Shaping a nanobody against a carrier domain-containing protein

The surface that this nanobody covered on its target, a carrier domain-containing protein, had two parts: a helix with exposed leucine and alanine side chains, and a neighbouring loop that offered charged side chains and free backbone groups. All structures and binding effects described here were predicted, and none was measured.

Target sequence: MNDLEKELAALMIGELNLEDIQLDALTADTPLYGEGFGLDSIDILEVALLISKKYGFELRSGDPDNQKIFASLGSLAAYVAEHRTR

Starting nanobody: EVQLVESGGGLVQPGRSLTLSCAASGFTVSRYSMGWYRQAPGKQRELVAAIYDGGTIYADSVKGRFTISRDNAKNSIYLQMNSLRPEDTALYYCAILEIIVTPKGIKLKVKYWGQGTQVTVSS

Co-folded model of the target and the binder:
């Protein structure tokens, strides 16, 4: 995992209280849904709020790329790296 | 093609109740944020209630009296309006909303409007 992927994983684990997730077991391919982070649609909205606030960009619920953006830790990190303003 | 068809409007006396319905086609209501807006004569269109995955929003003037709900099986949303007052008289519109997540919070943007249903509260 690169530094941003580690930062995002730690942010999600801490803010969403993901007590069953160990940071050292994660990879860039870890899914946000299912057996990865185990997030649901309400959790994904919370992730969007966290990354928008921390990295200074907007997200739209109707964006056709959202499934790709929120697919994995690595896809989320790549999107943040491309769009962050801070 | 996205379509929103409102129904349930009418003339009622103050203190009575109405239920507005909005039937959707061309999309699935559970996948989108939706809401009710109203426009009184001579006034601008205003939000009444919205429903999204994270919760609901109500205008201060309707809190405690109006309830928005969603029925995914019927692909519809509803507005239960209790204790109606003459100032609730307006054309009520169903709307599909886009949630925009910003660094400062959530904004709502209307993507599609329905045609509207008239509610008149009069003695």

In the starting model, the binder's third binding loop, CDR3, made most of the contacts. Its Ile99 and Val101 formed backbone hydrogen bonds with target Ser61 and Leu59, much as neighbouring beta strands do, while the side chains of Val101 and Ile106 lay against the helix. From the second binding loop, CDR2, Tyr52 reached target Leu45.

Step 1 made I100T, T102G and K104R in CDR3. Against the target, these substitutions made for a far worse predicted binder. Ile100 and Thr102 had rested against target Glu58, with a backbone hydrogen bond linking Thr102 to target Ser52, while Lys104 had no steady partner. The variant could not be placed reliably, so the cause was unclear, and the starting sequence remained the working design.

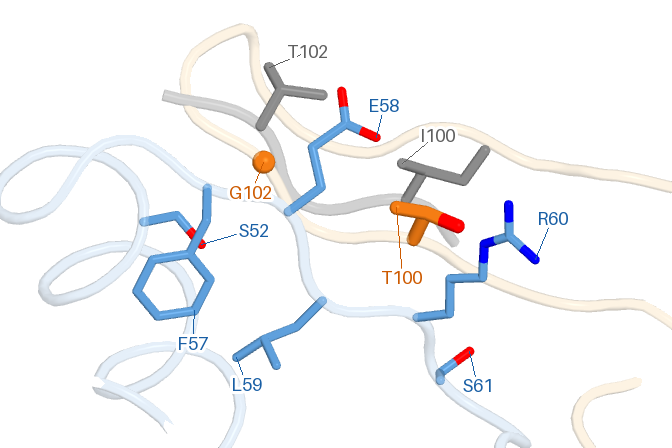
I100T and T102G near target Ser52, Glu58 and Arg60, with old side chains in gray, new ones in orange and target residues in blue. Dashes in these pictures mark polar contacts in a single prediction; the description keeps to bonds found in a majority of the models.

Step 2 combined Y52F, E98D and I100T. In this variant, the modelled bond with the target was far weaker than in the working design. The original residues had touched target Leu45, Arg60 and Glu58, respectively. Each substitution trimmed a side chain, but no trustworthy complex emerged to show which mattered.

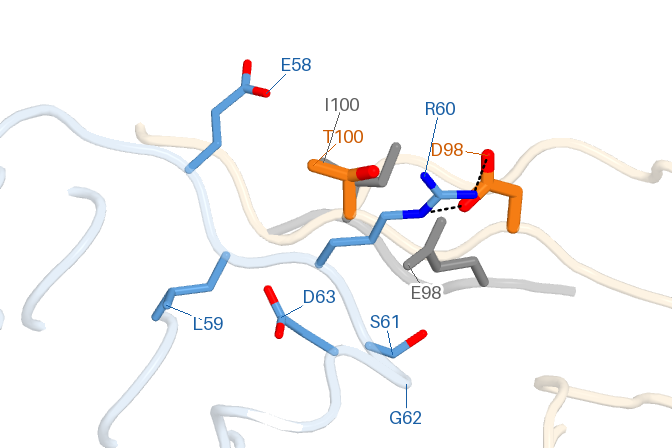
I100T and E98D beside the target loop from Glu58 to Asp63.

Step 3 tried Y52F, E98Y, I99L and T102V, and the computed verdict was strongly detrimental. Tyrosine removed a negative charge beside target Arg60, and leucine moved the side-chain branch of the residue paired with target Ser61. Isoleucine branches at the beta carbon, which favors an extended backbone, so I99L may have disturbed that pairing. There was no dependable model in which to check.

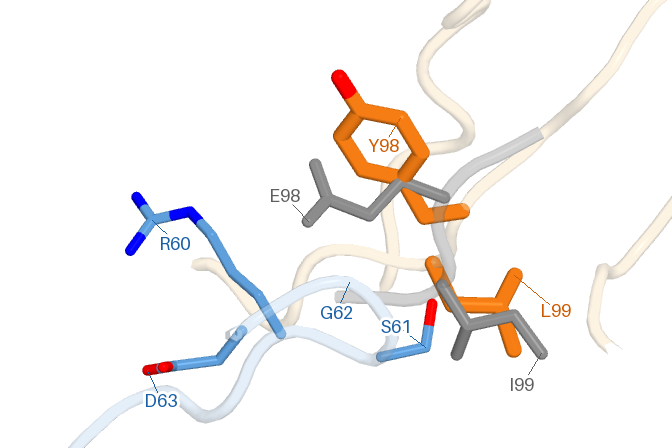
E98Y and I99L near target Arg60 and Ser61, with the variant laid onto the earlier design's pose.

Step 4 introduced Y52R, D53G, E98D and V101L, which made for a much poorer predicted binder. Tyr52 and Val101 had covered target Leu45, Ala48 and Leu49, while Asp53 only grazed target Ser41. A charged arginine or a differently branched leucine might have suited the nonpolar patch badly, although the variant's position was too uncertain to tell.

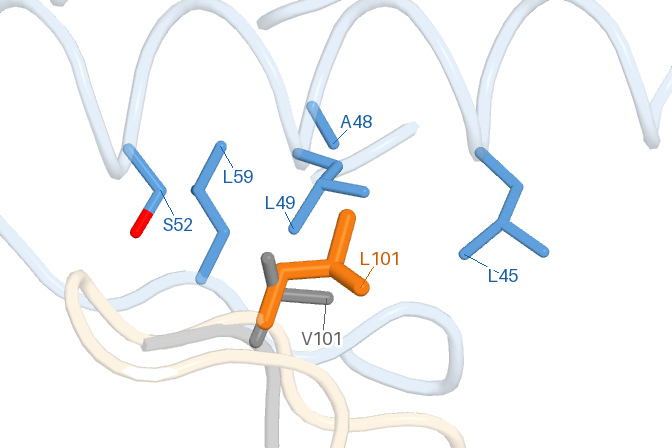
V101L among target Leu45, Ala48, Leu49 and Leu59.

Step 5 made D53N, I99L, V101K and T102V. Predicted binding was far weaker than in the working design. Both residues that paired with the target loop's backbone changed, and no reliable arrangement was found. Lysine was a plausible liability, since taking valine's place against target Ala48 and Leu49 would have drawn a charge away from water.

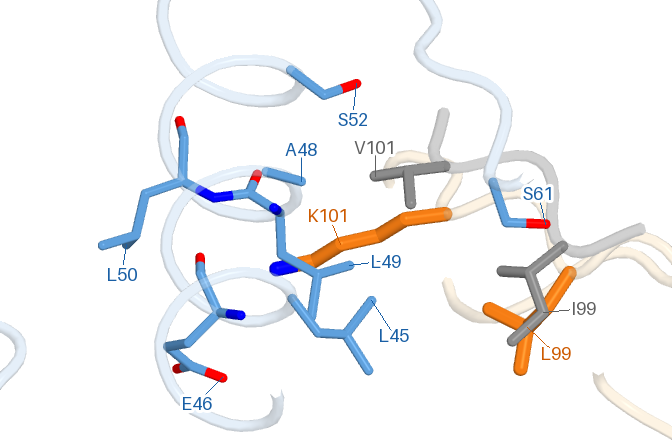
V101K and I99L near target Ala48, Leu49 and Ser61, with the variant laid onto the earlier design's pose.

Step 6 tried Y52F, G54L and T102S, and the computed verdict was beneficial. Gly54 in CDR2 had made no steady contact, whereas Leu54 lay against target Asn66 and Phe70 and formed a backbone hydrogen bond with target Leu45. Phe52 kept target Leu45 and added Ser61, and Ser102 preserved threonine's contacts. Nearby, binder Ser33 and Asp53 gained hydrogen bonds to target Ser61 and the Gly62 backbone, respectively, though Glu98 lost its packing against target Arg60. Covering an aromatic ring with leucine was a likely source of the gain, but the three substitutions were not separated. This variant became the working design.

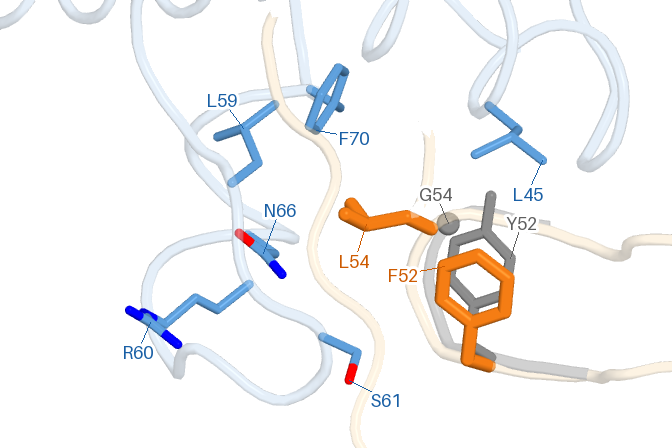
G54L and Y52F near target Leu45, Ser61, Asn66 and Phe70, with the old binder laid onto the new pose.

Step 7 introduced D53H, V101F and G105M. Against the target, they made for a far worse predicted binder. Asp53 had hydrogen-bonded to target Gly62 and Asn66, Val101 had sat on the helix, and Gly105 had brushed target Leu49. All three replacements were larger, so crowding was possible, but the variant had no credible placement to confirm it.

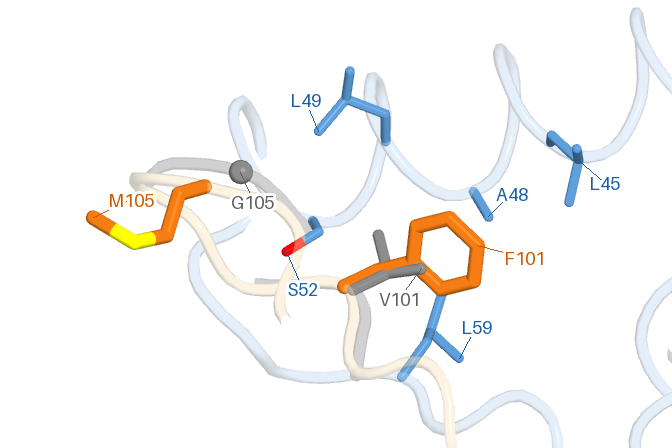
V101F and G105M beside target Leu45, Ala48 and Leu49.

Step 8 combined L54T, V101L and S102T. The modelled bond was far weaker than in the working design, and the new contacts could not be established. Threonine at 102 had earlier made the same contacts as serine. Suspicion therefore fell more on removing the leucine from target Phe70, or on reshaping the side chain that met target Ala48 and Leu49.

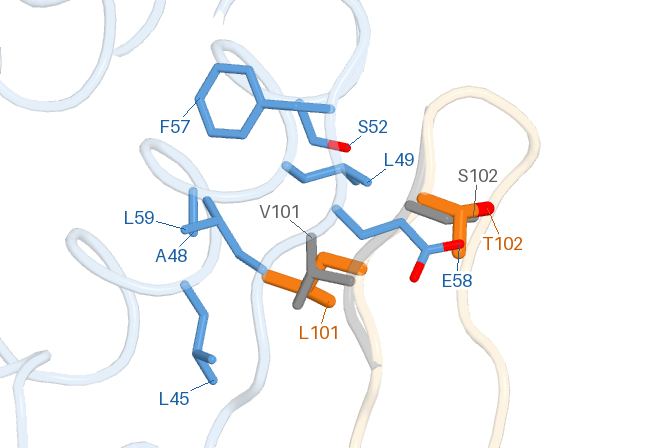
V101L and S102T near target Ala48, Leu49, Ser52 and Glu58.

Step 9 tried E98D, V101I, K107T and L108I, all in CDR3, and the predicted effect was beneficial. Ile101 retained valine's contacts and also reached target Leu45, which binder Phe52 gave up. Salt bridges from Glu98 to target Arg60 and from Lys107 to target Glu58 disappeared. Asp98 only grazed target Ser61, and neither Thr107 nor residue 108 had a steady partner. Exposed salt bridges often contribute little, and isoleucine adds nonpolar surface while keeping beta branching, which may explain the balance without singling out one substitution. All four were carried into the working design.

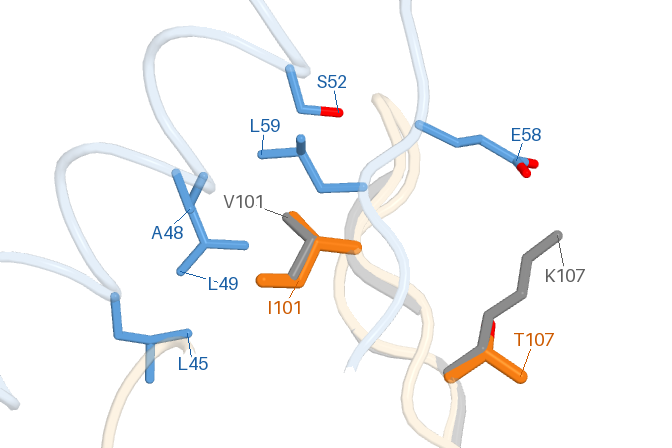
V101I and K107T with target Leu45, Ala48, Leu49 and Glu58.

Step 10 introduced F52T, D53M, I99A and P103N, making for a much worse predicted binder. Phe52, Asp53 and Ile99 had converged on target Ser61, and Pro103 had rested on target Gly56. Methionine could not have reproduced aspartate's hydrogen bonds to target Gly62 and Asn66, but without a reliable complex this remained one explanation among several.

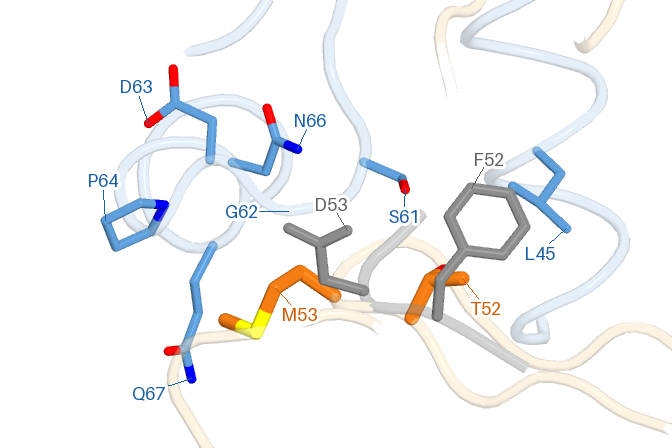
D53M and F52T near target Leu45, Ser61, Gly62 and Asn66.

Step 11 made T56W, I101H and P103Y. In this variant, binding was expected to be far weaker than in the working design. Thr56 had skimmed target Ser41, Ile42 and Leu45, and Ile101 had covered the nonpolar face of the helix. Polar histidine may have matched that face poorly, or the other two large rings may have lacked room; the modelled placement was too doubtful to decide.

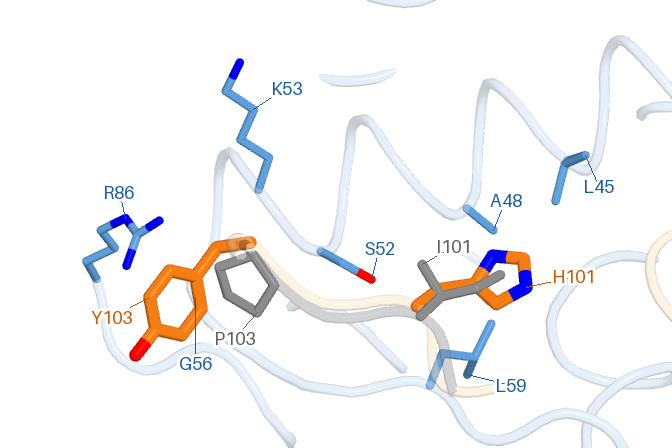
I101H and P103Y near target Leu45, Ala48, Ser52 and Gly56.

Step 12 tried I57A, I99L and I100V, and the computed verdict was strongly detrimental. Leu99 kept the hydrogen bonds to target Ser61, and Val100 still lay against target Glu58 and Arg60. The losses appeared in CDR2: Ala57 lacked isoleucine's light touch on target Leu45, Phe52 left target Ser61, and Leu54 lost its backbone bond to target Leu45, although Thr56 gained a hydrogen bond to target Ser41. Modest changes in shape had apparently shifted CDR2, with consequences for residues that were not themselves substituted.

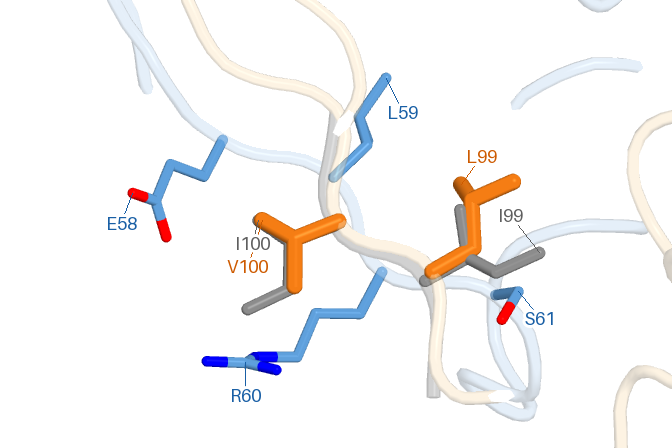
I99L and I100V along target Glu58, Leu59, Arg60 and Ser61.

Step 13 introduced I99V, I101V, S102G and I106V, which made for an essentially unchanged predicted binder. Val101 no longer reached target Leu45, Gly102 lost target Glu58, and Val106 only brushed the helix. However, the backbone hydrogen bonds to target Ser61, Leu59 and Ser52 all survived, and binder Phe52 returned to target Leu45. Those bonds, together with the preserved beta branching, may have made the smaller side chains acceptable. The working design stayed as it was.

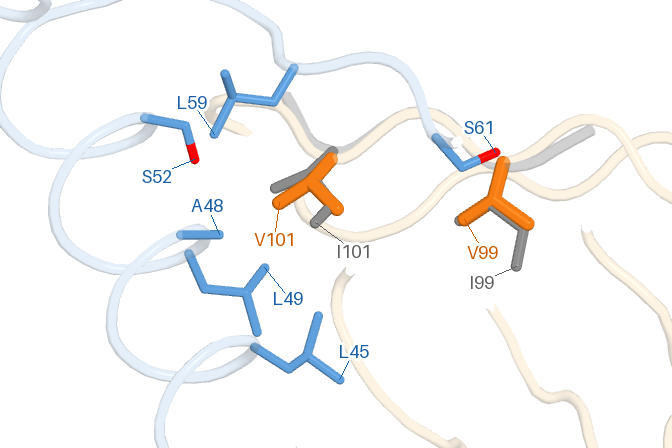
I101V and I99V with target Leu45, Leu49, Leu59 and Ser61.

Step 14 combined T56I, I101V and I106V. The modelled bond was about as strong as in the working design. Both valines lost their hold on target Leu45 but kept Leu49, and Phe52 left target Ser61. In exchange, binder Ile56, Ile57 and Leu54 settled against target Ser41, Leu45 and Leu59, respectively. CDR2 seemed to make up the packing that CDR3 surrendered, and the substitutions were not kept.

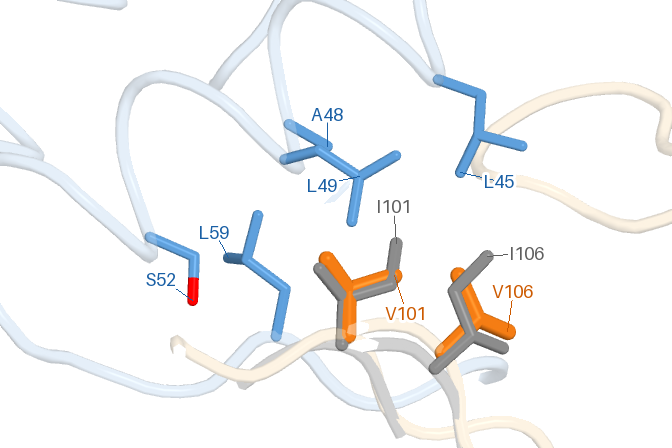
I101V and I106V against target Leu45, Ala48 and Leu49.

Step 15 tried F52Y, G55T and P103L, and the predicted effect was severely detrimental. Gly55 had lain lightly against target Ser41 and Leu45, and Pro103 against target Gly56. Tyrosine at 52 had been accommodated in the starting design, whereas glycine and proline often set the shape of a turn. Altered loop geometry was thus a reasonable guess, though no dependable structure supported it.

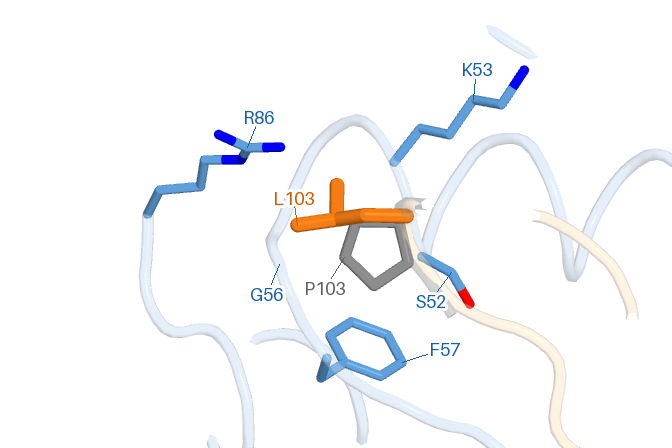
P103L near target Ser52, Lys53, Gly56 and Arg86.

Step 16 introduced F52K, D53L, I99S and P103T. Against the target, these made for a far worse predicted binder. Around target Ser61, two nonpolar side chains became charged or polar, while the hydrogen-bonding aspartate became nonpolar. This reversal of the local chemistry could have caused the loss, but so could removing the proline, and the new contacts were unresolved.

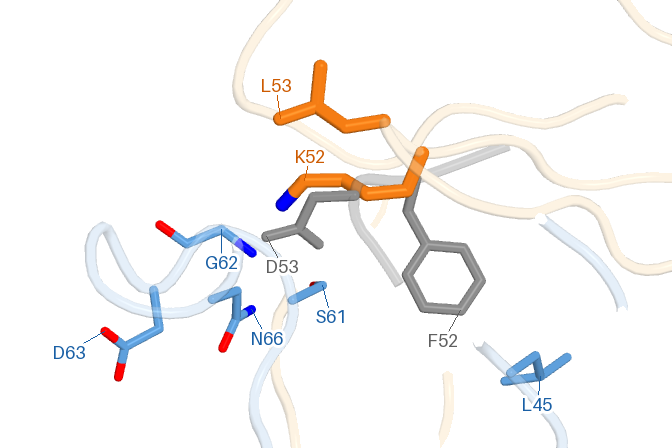
D53L and F52K near target Ser61, Gly62 and Asn66, with the variant laid onto the earlier design's pose.

Step 17 made R31T, T56I, I100T and I101V. Predicted binding was about as strong as in the working design, which was retained. Residue 31, in CDR1, had no steady contact in either form. Thr100 kept target Glu58 but lost Arg60, Val101 lost target Leu45, and Phe52 left target Ser61. CDR2 again appeared to compensate, with Phe52 and Ile57 on target Leu45, Leu54 on target Leu59 and Ile56 on target Ser41. I100T, present in two earlier heavy losses, was therefore tolerable in this setting.

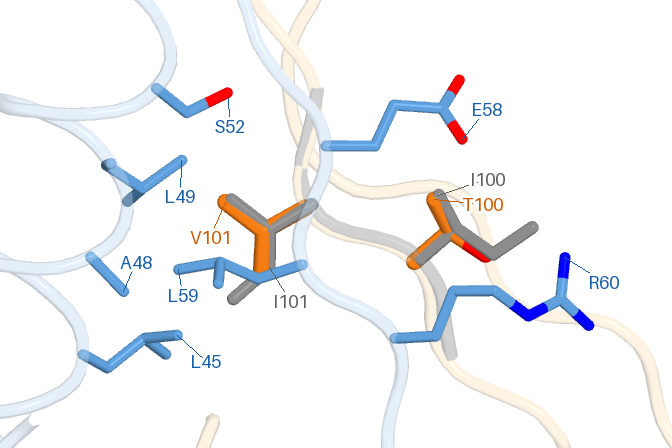
I101V and I100T with target Leu45, Leu49, Glu58 and Arg60.

Step 18 tried T56Q, I99V, I100F and P103N, and the computed verdict was detrimental. Val99 and Phe100 preserved the contacts along the target loop, and Gln56 only grazed target Leu45. Asn103 traded proline's seat on target Gly56 for glancing contacts with target Ser52, Lys53, Phe57 and Arg86, while neighbouring Ser102 lost its backbone hydrogen bond to target Ser52. This suggested that the rigid proline had helped hold that part of CDR3 in place.

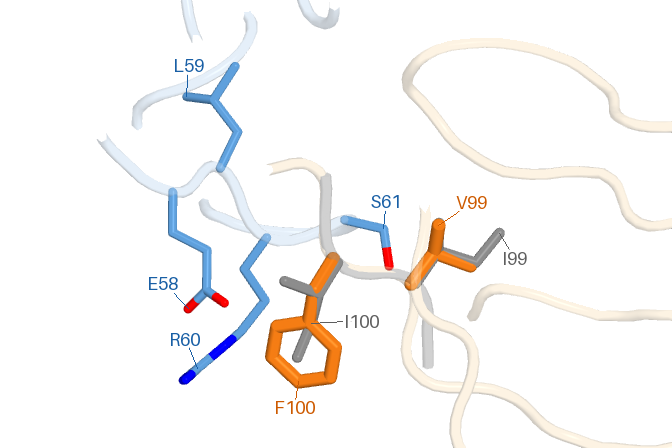
I99V and I100F beside target Glu58, Leu59, Arg60 and Ser61.

The best design overall was the working design from step 9, carrying Y52F, G54L, E98D, V101I, T102S, K107T and L108I. It was predicted to bind far better than the start, with moderate confidence in the modelled interface.

Final nanobody: EVQLVESGGGLVQPGRSLTLSCAASGFTVSRYSMGWYRQAPGKQRELVAAIFDLGTIYADSVKGRFTISRDNAKNSIYLQMNSLRPEDTALYYCAILDIIISPKGITIKVKYWGQGTQVTVSS

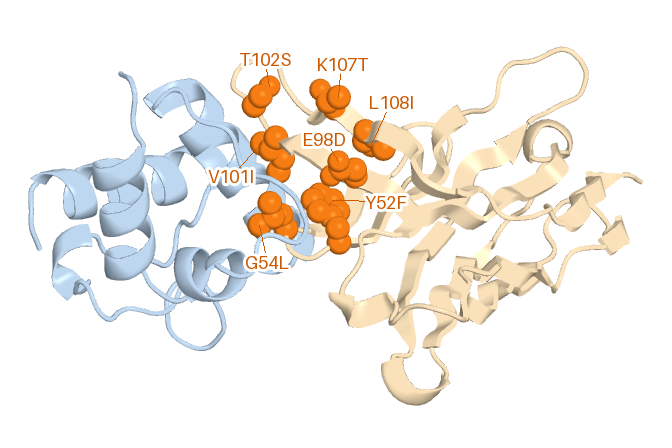
The whole final complex, with the target in pale blue, the binder in pale orange and the side chains that differ from the start as orange spheres.

Because substitutions always came in groups, the preferences at single positions remained inferences. The predictions favored a CDR3 whose backbone bonded to target Ser61, Leu59 and Ser52, with beta-branched, nonpolar isoleucine or valine at binder positions 99 and 101, a small residue at 102 and proline at 103. Nonpolar side chains at 101 and 106 covered the target helix around Leu45, Ala48 and Leu49. Position 100 was more forgiving, and the salt bridges from 98 and 107 were dispensable.

In CDR2, the predictions favored an aromatic ring at 52, aspartate at 53 to hydrogen-bond with target Gly62 and Asn66, and leucine at 54 to cover target Phe70. They disfavored every variant that replaced binder Asp53 or Pro103, put leucine, alanine or serine at 99, or put leucine, phenylalanine, histidine or lysine at 101.